# Designing a minibinder for a nuclear transport factor 2 family protein

The target was a nuclear transport factor 2 family protein from Myxococcota.

Target sequence: MKRRAFLVLAAGAVPTVAFAQRSWHGIEIPPENEWEGPRPPRPPVGDANERAERLFAAILADDPEQARDFFFPQEPFRVLKGIADPDRYWNVLWGHYERDIHRLHAEIPAGATFERLEMTRRGGWVDRREEANAIPYWASRHDWIHYRVGEQARRFEIRTLINWGPRWYVTHLTP

Starting minibinder: MLDLDKILELIEKGEYKDVIKLMKENGFDASDGDFEEFDDLVRIFSFYPREGDGEYRVVLTVFYDEENKTYDLEVTIIK

This is the structural model for those sequences.
């Protein structure tokens, strides 16, 4: 059977499945992002609350590097979107994450305390044919970090979290 | 067939709806929501061929290069 030009690595086009064992262009595809077969269930929150707490601490310290582990990792991003230069796009998104952390630092008083991450049920499964995706994922949109300033309850939005495997990662703090 | 210079011209002018119109005139319909991702430094347009089995998409990725104050247009075919 004749297929596309990719040796074994175009989705479903060559017998990569037999050799790659869920590998896609050198990246292992987690079961939670698999597109052959039934849609995987939405992952539970997992450790996202703890990583959101580190993001909050990074904001108070005005140090985006302390929140890198909550941001979508660059390596899997290289295969996530069906675009020619995913590293360039990742760098734009990371730059916006840094900008937004600096902005939130200016807005949130010293001494504020983290309360919790609220992941809404807004969003859903984003298929391979949506958002220029080559690999599908679950999206959670318009999520919230709740915090306190003394007795005052406050919150700010996390525009988008998506999963890679069992873990949730930020792609956008603001739109 | 596709006039990439014209597409880039429209993008430089902020005429994003006219990009969609031009693609439609060339037999490509936009995917859900006109634009999939929208950002001041990156815009991504995704299109399906009107005729055929939806076997592939044409993705236009536009980067704004702040240093050179120019737009870079990349065209990708995905299945």
């Amino acid at each position: 059977m004749k297929r596309r030009a990719f040796l074994v690595l175009a989705a479903g086009a060559v017998p990569t499945v037999a050799f790659a064992q869920r590998s896609w262009h050198g990246i292992e595809i987690p079961p939670e992002n698999e597109w052959e077969g039934p849609r995987p269930p939405r992952p539970p929150v997992g450790d996202a609350n703890e990583r959101a707490e580190r993001l909050f601490a990074a904001i108070l310290a005005d140090d985006p590097e302390q929140a890198r582990d909550f941001f979508f990792p660059q390596e899997p991003f290289r295969v996530l979107k069906g675009i020619a230069d995913p590293d360039r796009y990742w760098n734009v998104l990371w730059g916006h994450y840094e900008r937004d952390i600096h902005r939130l630092h200016a807005e949130i008083p010293a001494g504020a305390t983290f309360e919790r991450l609220e992941m809404t049920r807004r969003g859903g499964w984003v298929d391979r044919r949506e958002e220029a995706n080559a690999i599908p994922y679950w999206a959670s949109r318009h999520d919230w970090i709740h915090y306190r300033v003394g007795e005052q309850a406050r919150r700010f939005e996390i525009r988008t979290l998506i999963n890679w495997g069992p873990r949730w990662y930020v792609t956008h703090l603001t739109p | 067939m596709l006039d990439l210079d014209k597409i880039l011209e429209l993008i430089e002018k902020g005429e994003y709806k006219d990009v969609i119109k031009l693609m439609k005139e060339n037999g490509f319909d936009a995917s859900d929501g006109d634009f999939e991702e929208f950002d001041d430094l990156v815009r991504i347009f995704s299109f399906y061929p009107r005729e055929g089995d939806g076997e592939y998409r044409v993705v236009l990725t536009v980067f704004y290069d702040e240093e050179n104050k120019t737009y870079d247009l990349e065209v990708t075919i995905i299945k």

All structures and binding effects described here were computed, and none was measured in an experiment.

1. In terms of predicted binding, tyrosine in place of Phe63 plus alanine in place of Thr76 was neither a gain nor a loss. In a shifted pose, Tyr63 kept the packing on the target's Arg88 and Tyr89, reached Val92 and hydrogen-bonded to the Tyr89 backbone. Ala76 rested on the target's Ala84 but lost threonine's backbone hydrogen bond there and its contact with Ile83. These effects may have cancelled, and the starting design stayed.

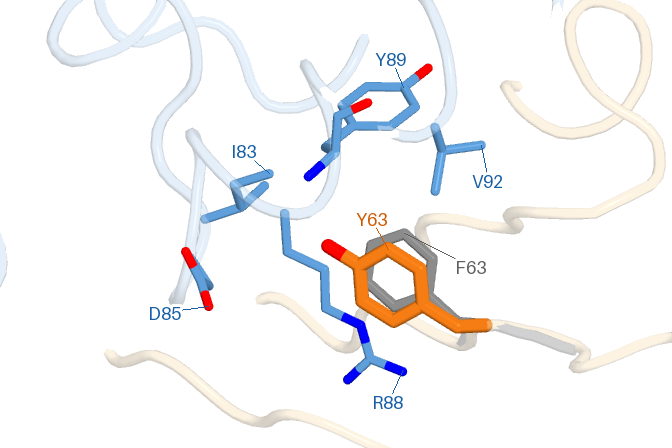
Tyrosine in place of Phe63 near the target's Arg88, Tyr89 and Val92, with the old binder overlaid on the new pose (old side chain gray, new orange, target blue). Throughout, dashed lines are the polar contacts of just the one model drawn; only those that persist from model to model count as bonds in the text.

2. The short version for serine in place of Asp65 and isoleucine in place of Asp72: much worse predicted binding. Asp72 had formed a salt bridge with the target's Arg88, which Asp65 only grazed. The mutant could not be placed reliably and was dropped. Removing both negative charges beside an arginine was a plausible cause.

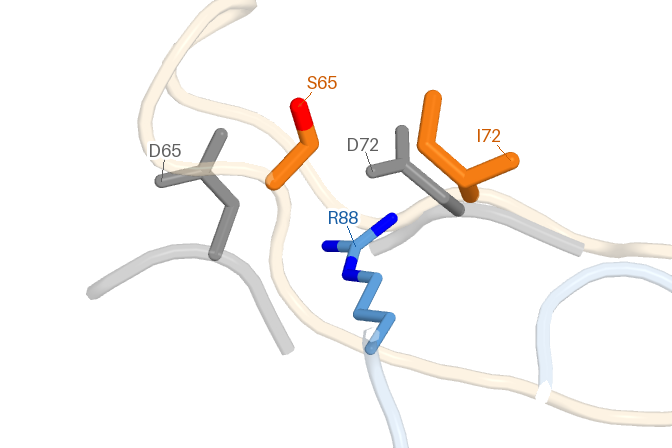
Isoleucine in place of Asp72 and serine in place of Asp65 by the target's Arg88, overlaid on the earlier pose.

3. Incorporating lysine in place of Asp65 and methionine in place of Thr76 was predicted to reduce affinity sharply. No convincing pose emerged, so this mutant was dropped too. Lys65 might have repelled the target's Arg88, and methionine could not supply threonine's side-chain hydrogen bond to Ala84. Both this mutant and the previous one removed Asp65, but neither tested it alone.

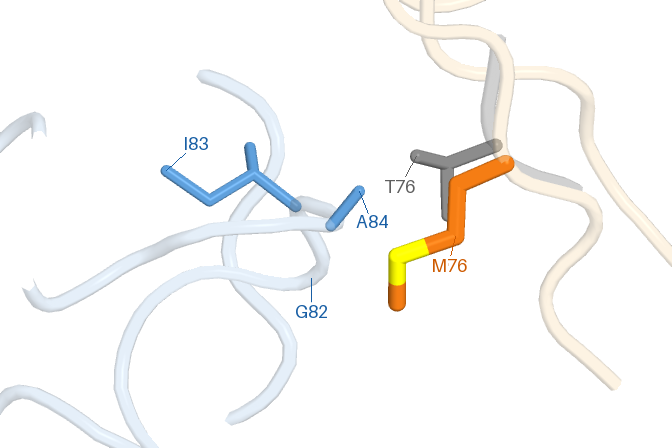
Methionine in place of Thr76 beside the target's Gly82, Ile83 and Ala84.

4. For modelled binding, serine in place of Glu36 with histidine in place of Tyr48 was an improvement, and it became the best design so far. Glu36 had lain against the target's Glu131, while Tyr48 had packed on Arg129 and hydrogen-bonded to its backbone. The pose shifted, and neither new residue held a steady contact. Separating two glutamates may have helped, but the contacts did not really explain the gain.

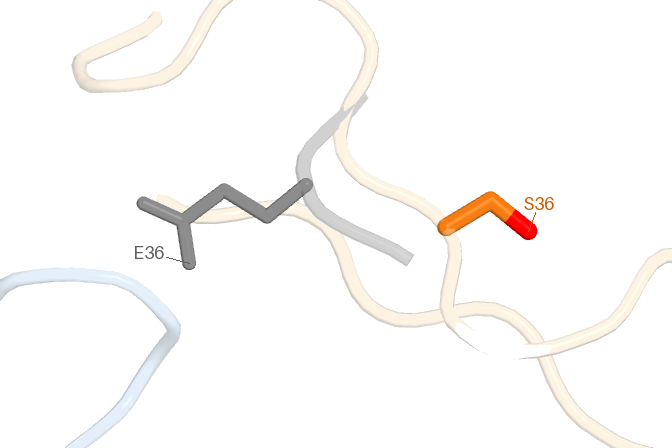
Serine in place of Glu36, with the old binder overlaid on the new pose and no target residue close enough to draw.

5. The short version for lysine in place of Thr76 and leucine in place of Ile78: much better computed binding. Lys76 gave up the hydrogen bond to the target's Ala84 but lay along Gly82, Ile83 and Ala84. Leu78 kept isoleucine's contacts with Gly82 and Ala132 and added Ala134. Elsewhere, the binder's Glu37 gained a salt bridge with the target's Arg159. Fuller coverage of these small loop residues probably helped, and both mutations were carried forward.

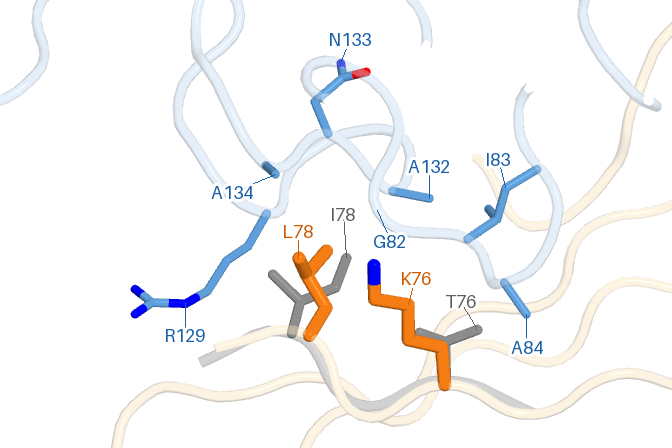
Lysine in place of Thr76 and leucine in place of Ile78 among the target's Gly82, Ile83, Ala84, Ala132 and Ala134.

6. Incorporating aspartate in place of Leu41 and tyrosine in place of Phe63 was expected to boost affinity, and both were kept. Position 41 traded packing on the target's Val92 for a hydrogen bond to His96, while position 63 stayed on Arg88 and moved from Tyr89 to Val92. In the shifted pose, the binder's Asp39 hydrogen-bonded to the target's His96 and His172, and its Glu74 paired with Arg88, though Glu37 lost its salt bridge. Tyr63 had also appeared in the neutral first mutant, so its own contribution was uncertain.

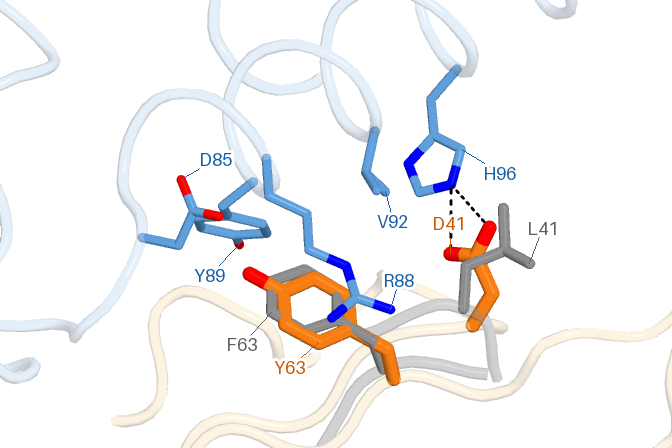
Aspartate in place of Leu41 and tyrosine in place of Phe63 along the target's Arg88, Val92 and His96, with the old binder overlaid on the new pose.

7. In terms of predicted binding, alanine in place of Val42 with threonine in place of Val59 was a large step backward from the best design so far. The valines had packed on the target's Tyr89 and Val92, and on Ala132, respectively. The mutant had no dependable pose and was set aside. Shrinking one hydrophobic contact and making the other more polar probably cost too much.

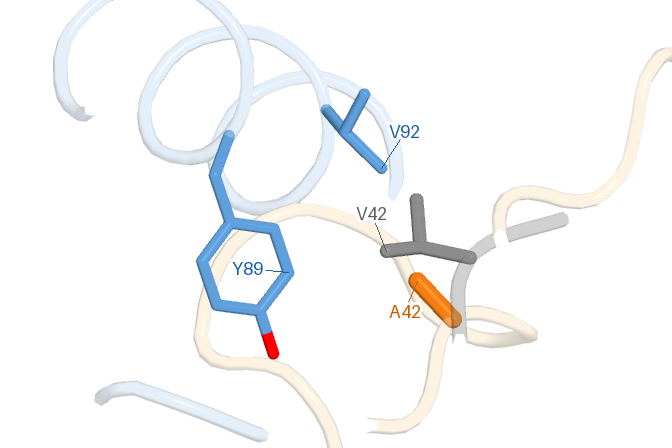
Alanine in place of Val42 by the target's Tyr89 and Val92, overlaid on the earlier pose.

8. The short version for phenylalanine in place of Asp5 and glutamate in place of Asp72: likely no change in modelled binding. Position 5 had no stable target contact before or after. Glu72 lost aspartate's packing on the target's Arg88 but preserved the salt bridge as the pose shifted, suggesting that charge mattered more here than length. Neither mutation was adopted.

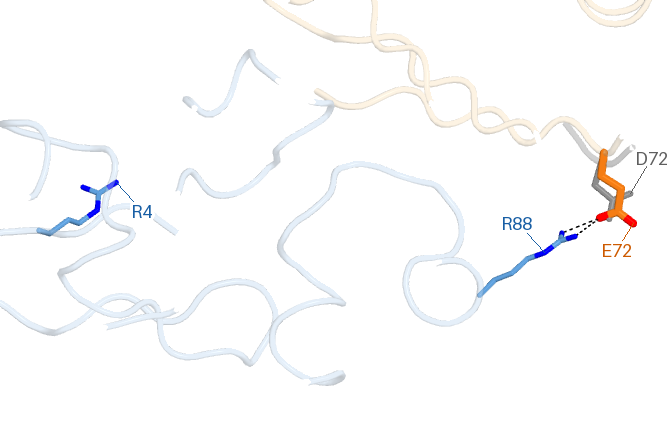
Glutamate in place of Asp72 near the target's Arg4 and Arg88.

9. Incorporating asparagine in place of Asp41 and glutamate in place of Lys79 was predicted to reduce affinity greatly, and neither was kept. Asn41 lost the hydrogen bond to the target's His96. Glu79 only brushed the target's Arg129, to which the Lys79 backbone had been hydrogen-bonded, and neighbouring Leu78 came off Ala132 and Ala134. Loosening in either area could have been responsible.

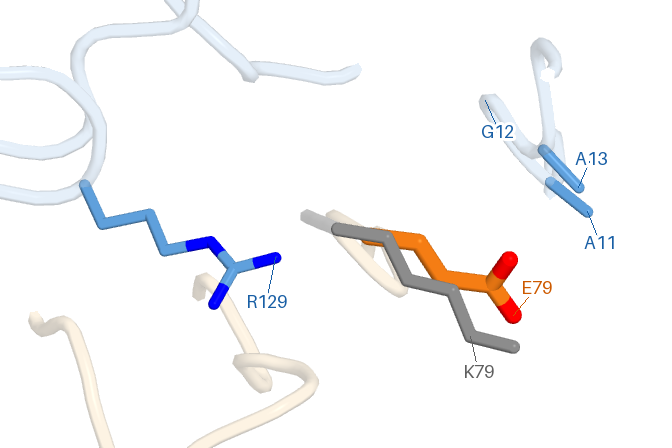
Glutamate in place of Lys79 near the target's Ala11, Gly12, Ala13 and Arg129.

10. For modelled binding, tyrosine in place of Asp41 with tryptophan in place of Arg57 was a major setback, and it was discarded. Tyr41 packed on the target's His96 instead of hydrogen-bonding to it. Trp57 still packed on the target's Arg129 and removed a like-charge pairing, but the pose shifted and the binder's Glu55 lost its backbone hydrogen bond to that arginine. The bulky rings may have disturbed the fit.

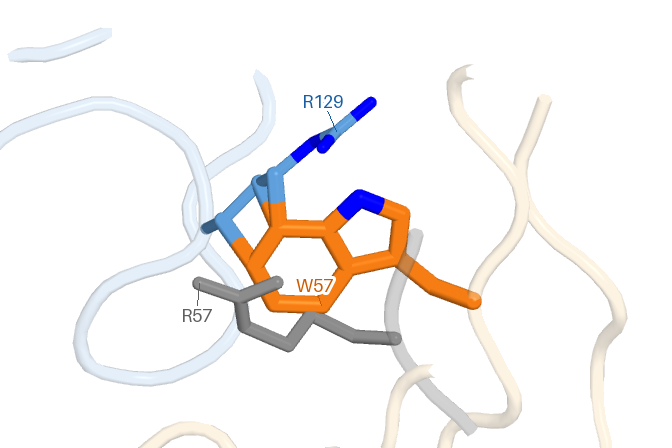
Tryptophan in place of Arg57 beside the target's Arg129.

11. The short version for tyrosine in place of Phe38 and glutamine in place of Glu74: binding was expected to be far worse. Phe38 had packed on the target's Arg159, and Glu74 had touched Ala84 and formed a salt bridge with Arg88. The binder took a different pose in which neither replacement held a lasting contact. The salt bridge may have been worth more than relief from the target's nearby acidic Asp85. The mutant was dropped.

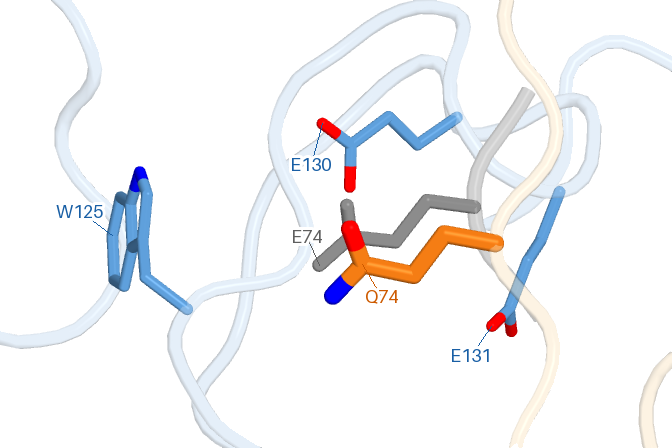
Glutamine in place of Glu74 with the target's Trp125, Glu130 and Glu131, and the old binder overlaid on the new pose.

12. Incorporating threonine in place of Asp34 was expected to reduce affinity, so the aspartate stayed. This loop residue had only skimmed the target's Glu131, and threonine made no steady contact in the shifted pose. Such a marginal contact did not explain the decline.

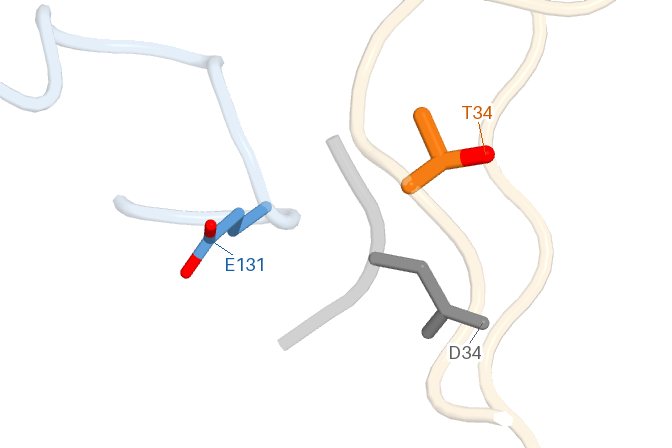
Threonine in place of Asp34 near the target's Glu131.

13. In terms of predicted binding, glutamine in place of Phe35 with methionine in place of Tyr71 was a big step backward, and neither was retained. Phe35 had nestled among the target's Lys81, Tyr89, Glu131, Tyr137, Thr171 and His172, whereas Gln35 scarcely reached Tyr89 and His172. The pose shifted, and the binder's Leu78 again left the target's Ala132 and Ala134. Losing the aromatic ring was the likelier cause, although position 71, with no steady target contact, could have affected the fold.

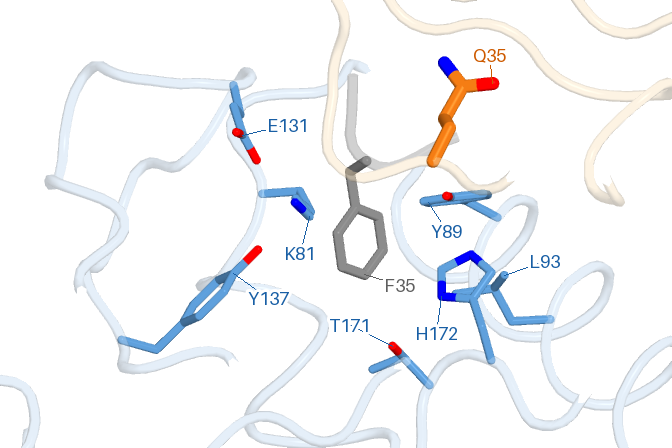
Glutamine in place of Phe35 among the target's Lys81, Tyr89, Glu131, Tyr137, Thr171 and His172.

14. The short version for phenylalanine in place of Tyr63 and arginine in place of Glu74: binding was predicted to be much weaker. No trustworthy pose was found, and the mutant was dropped. Tyr63 had packed on the target's Arg88 and Val92, but earlier designs had tolerated phenylalanine there. Suspicion therefore fell on Arg74, which put a positive charge where glutamate had paired with Arg88.

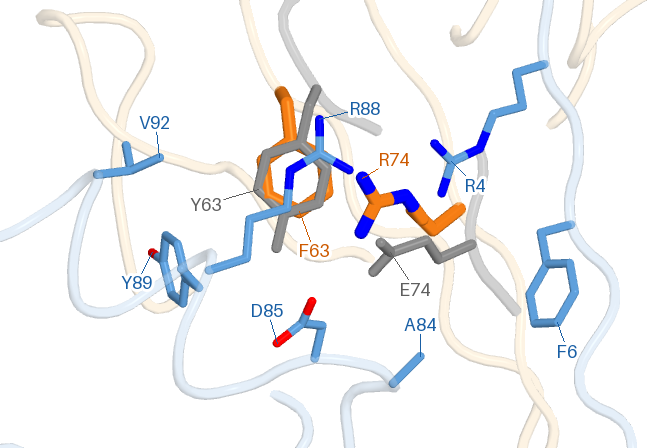
Arginine in place of Glu74 and phenylalanine in place of Tyr63 around the target's Asp85, Arg88 and Val92, overlaid on the earlier pose.

15. Incorporating leucine in place of Asp39 was predicted to boost affinity, and it was kept. Leu39 still packed on the target's His96 but gave up aspartate's hydrogen bonds to Tyr89, His96 and His172. The pose shifted, and the binder's Leu2 and Leu4 formed backbone hydrogen bonds with the target's Leu7 and Ala5. Avoiding a partly buried charge may have helped, as may these distant contacts.

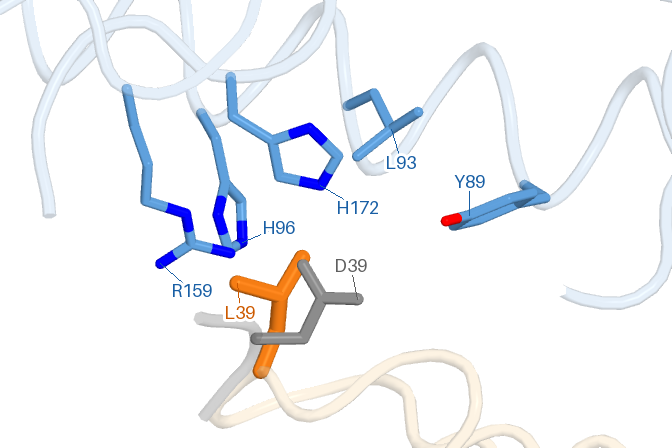
Leucine in place of Asp39 near the target's Tyr89, His96 and His172.

That mutant was the best overall, with a confidently modelled interface and far better predicted binding than the start. It carried Ser36, Leu39, Asp41, His48, Tyr63, Lys76 and Leu78.

Final minibinder: MLDLDKILELIEKGEYKDVIKLMKENGFDASDGDFSEFLDDVRIFSFHPREGDGEYRVVLTVYYDEENKTYDLEVKILK

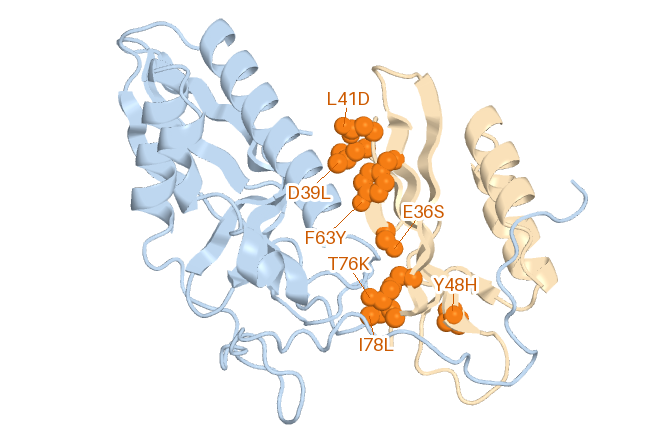
The final complex, with the target pale blue, the binder pale orange and side chains that differ from the start as orange spheres.

Along the target's helix from Arg88 to His96, the predictions favored acidic binder residues at 72 and 74 facing Arg88, hydrophobic Val42 and Ile44 on Tyr89, and an aromatic ring at 63 over Arg88 and Val92. At His96, they favored nonpolar Leu39 alongside hydrogen-bonding Asp41. On the target's loops, they favored the binder's Lys76 across Ile83 and Ala84, Leu78 against Gly82, Ala132 and Ala134, and Val59 on Ala132. The final model also laid the binder's first residues along the target's Arg4 to Leu7, a contact that was little tested.

The predictions disfavored mutants that removed or reversed the negative charge near the target's Arg88, made the binder's valines at 42 and 59 smaller or more polar, or replaced its Asp41 with asparagine or tyrosine. They also argued for keeping the binder's Asp34 and Phe35, though neither was among the final contacts. Most mutations came in pairs, so only the preferences for Leu39 and Asp34 were isolated.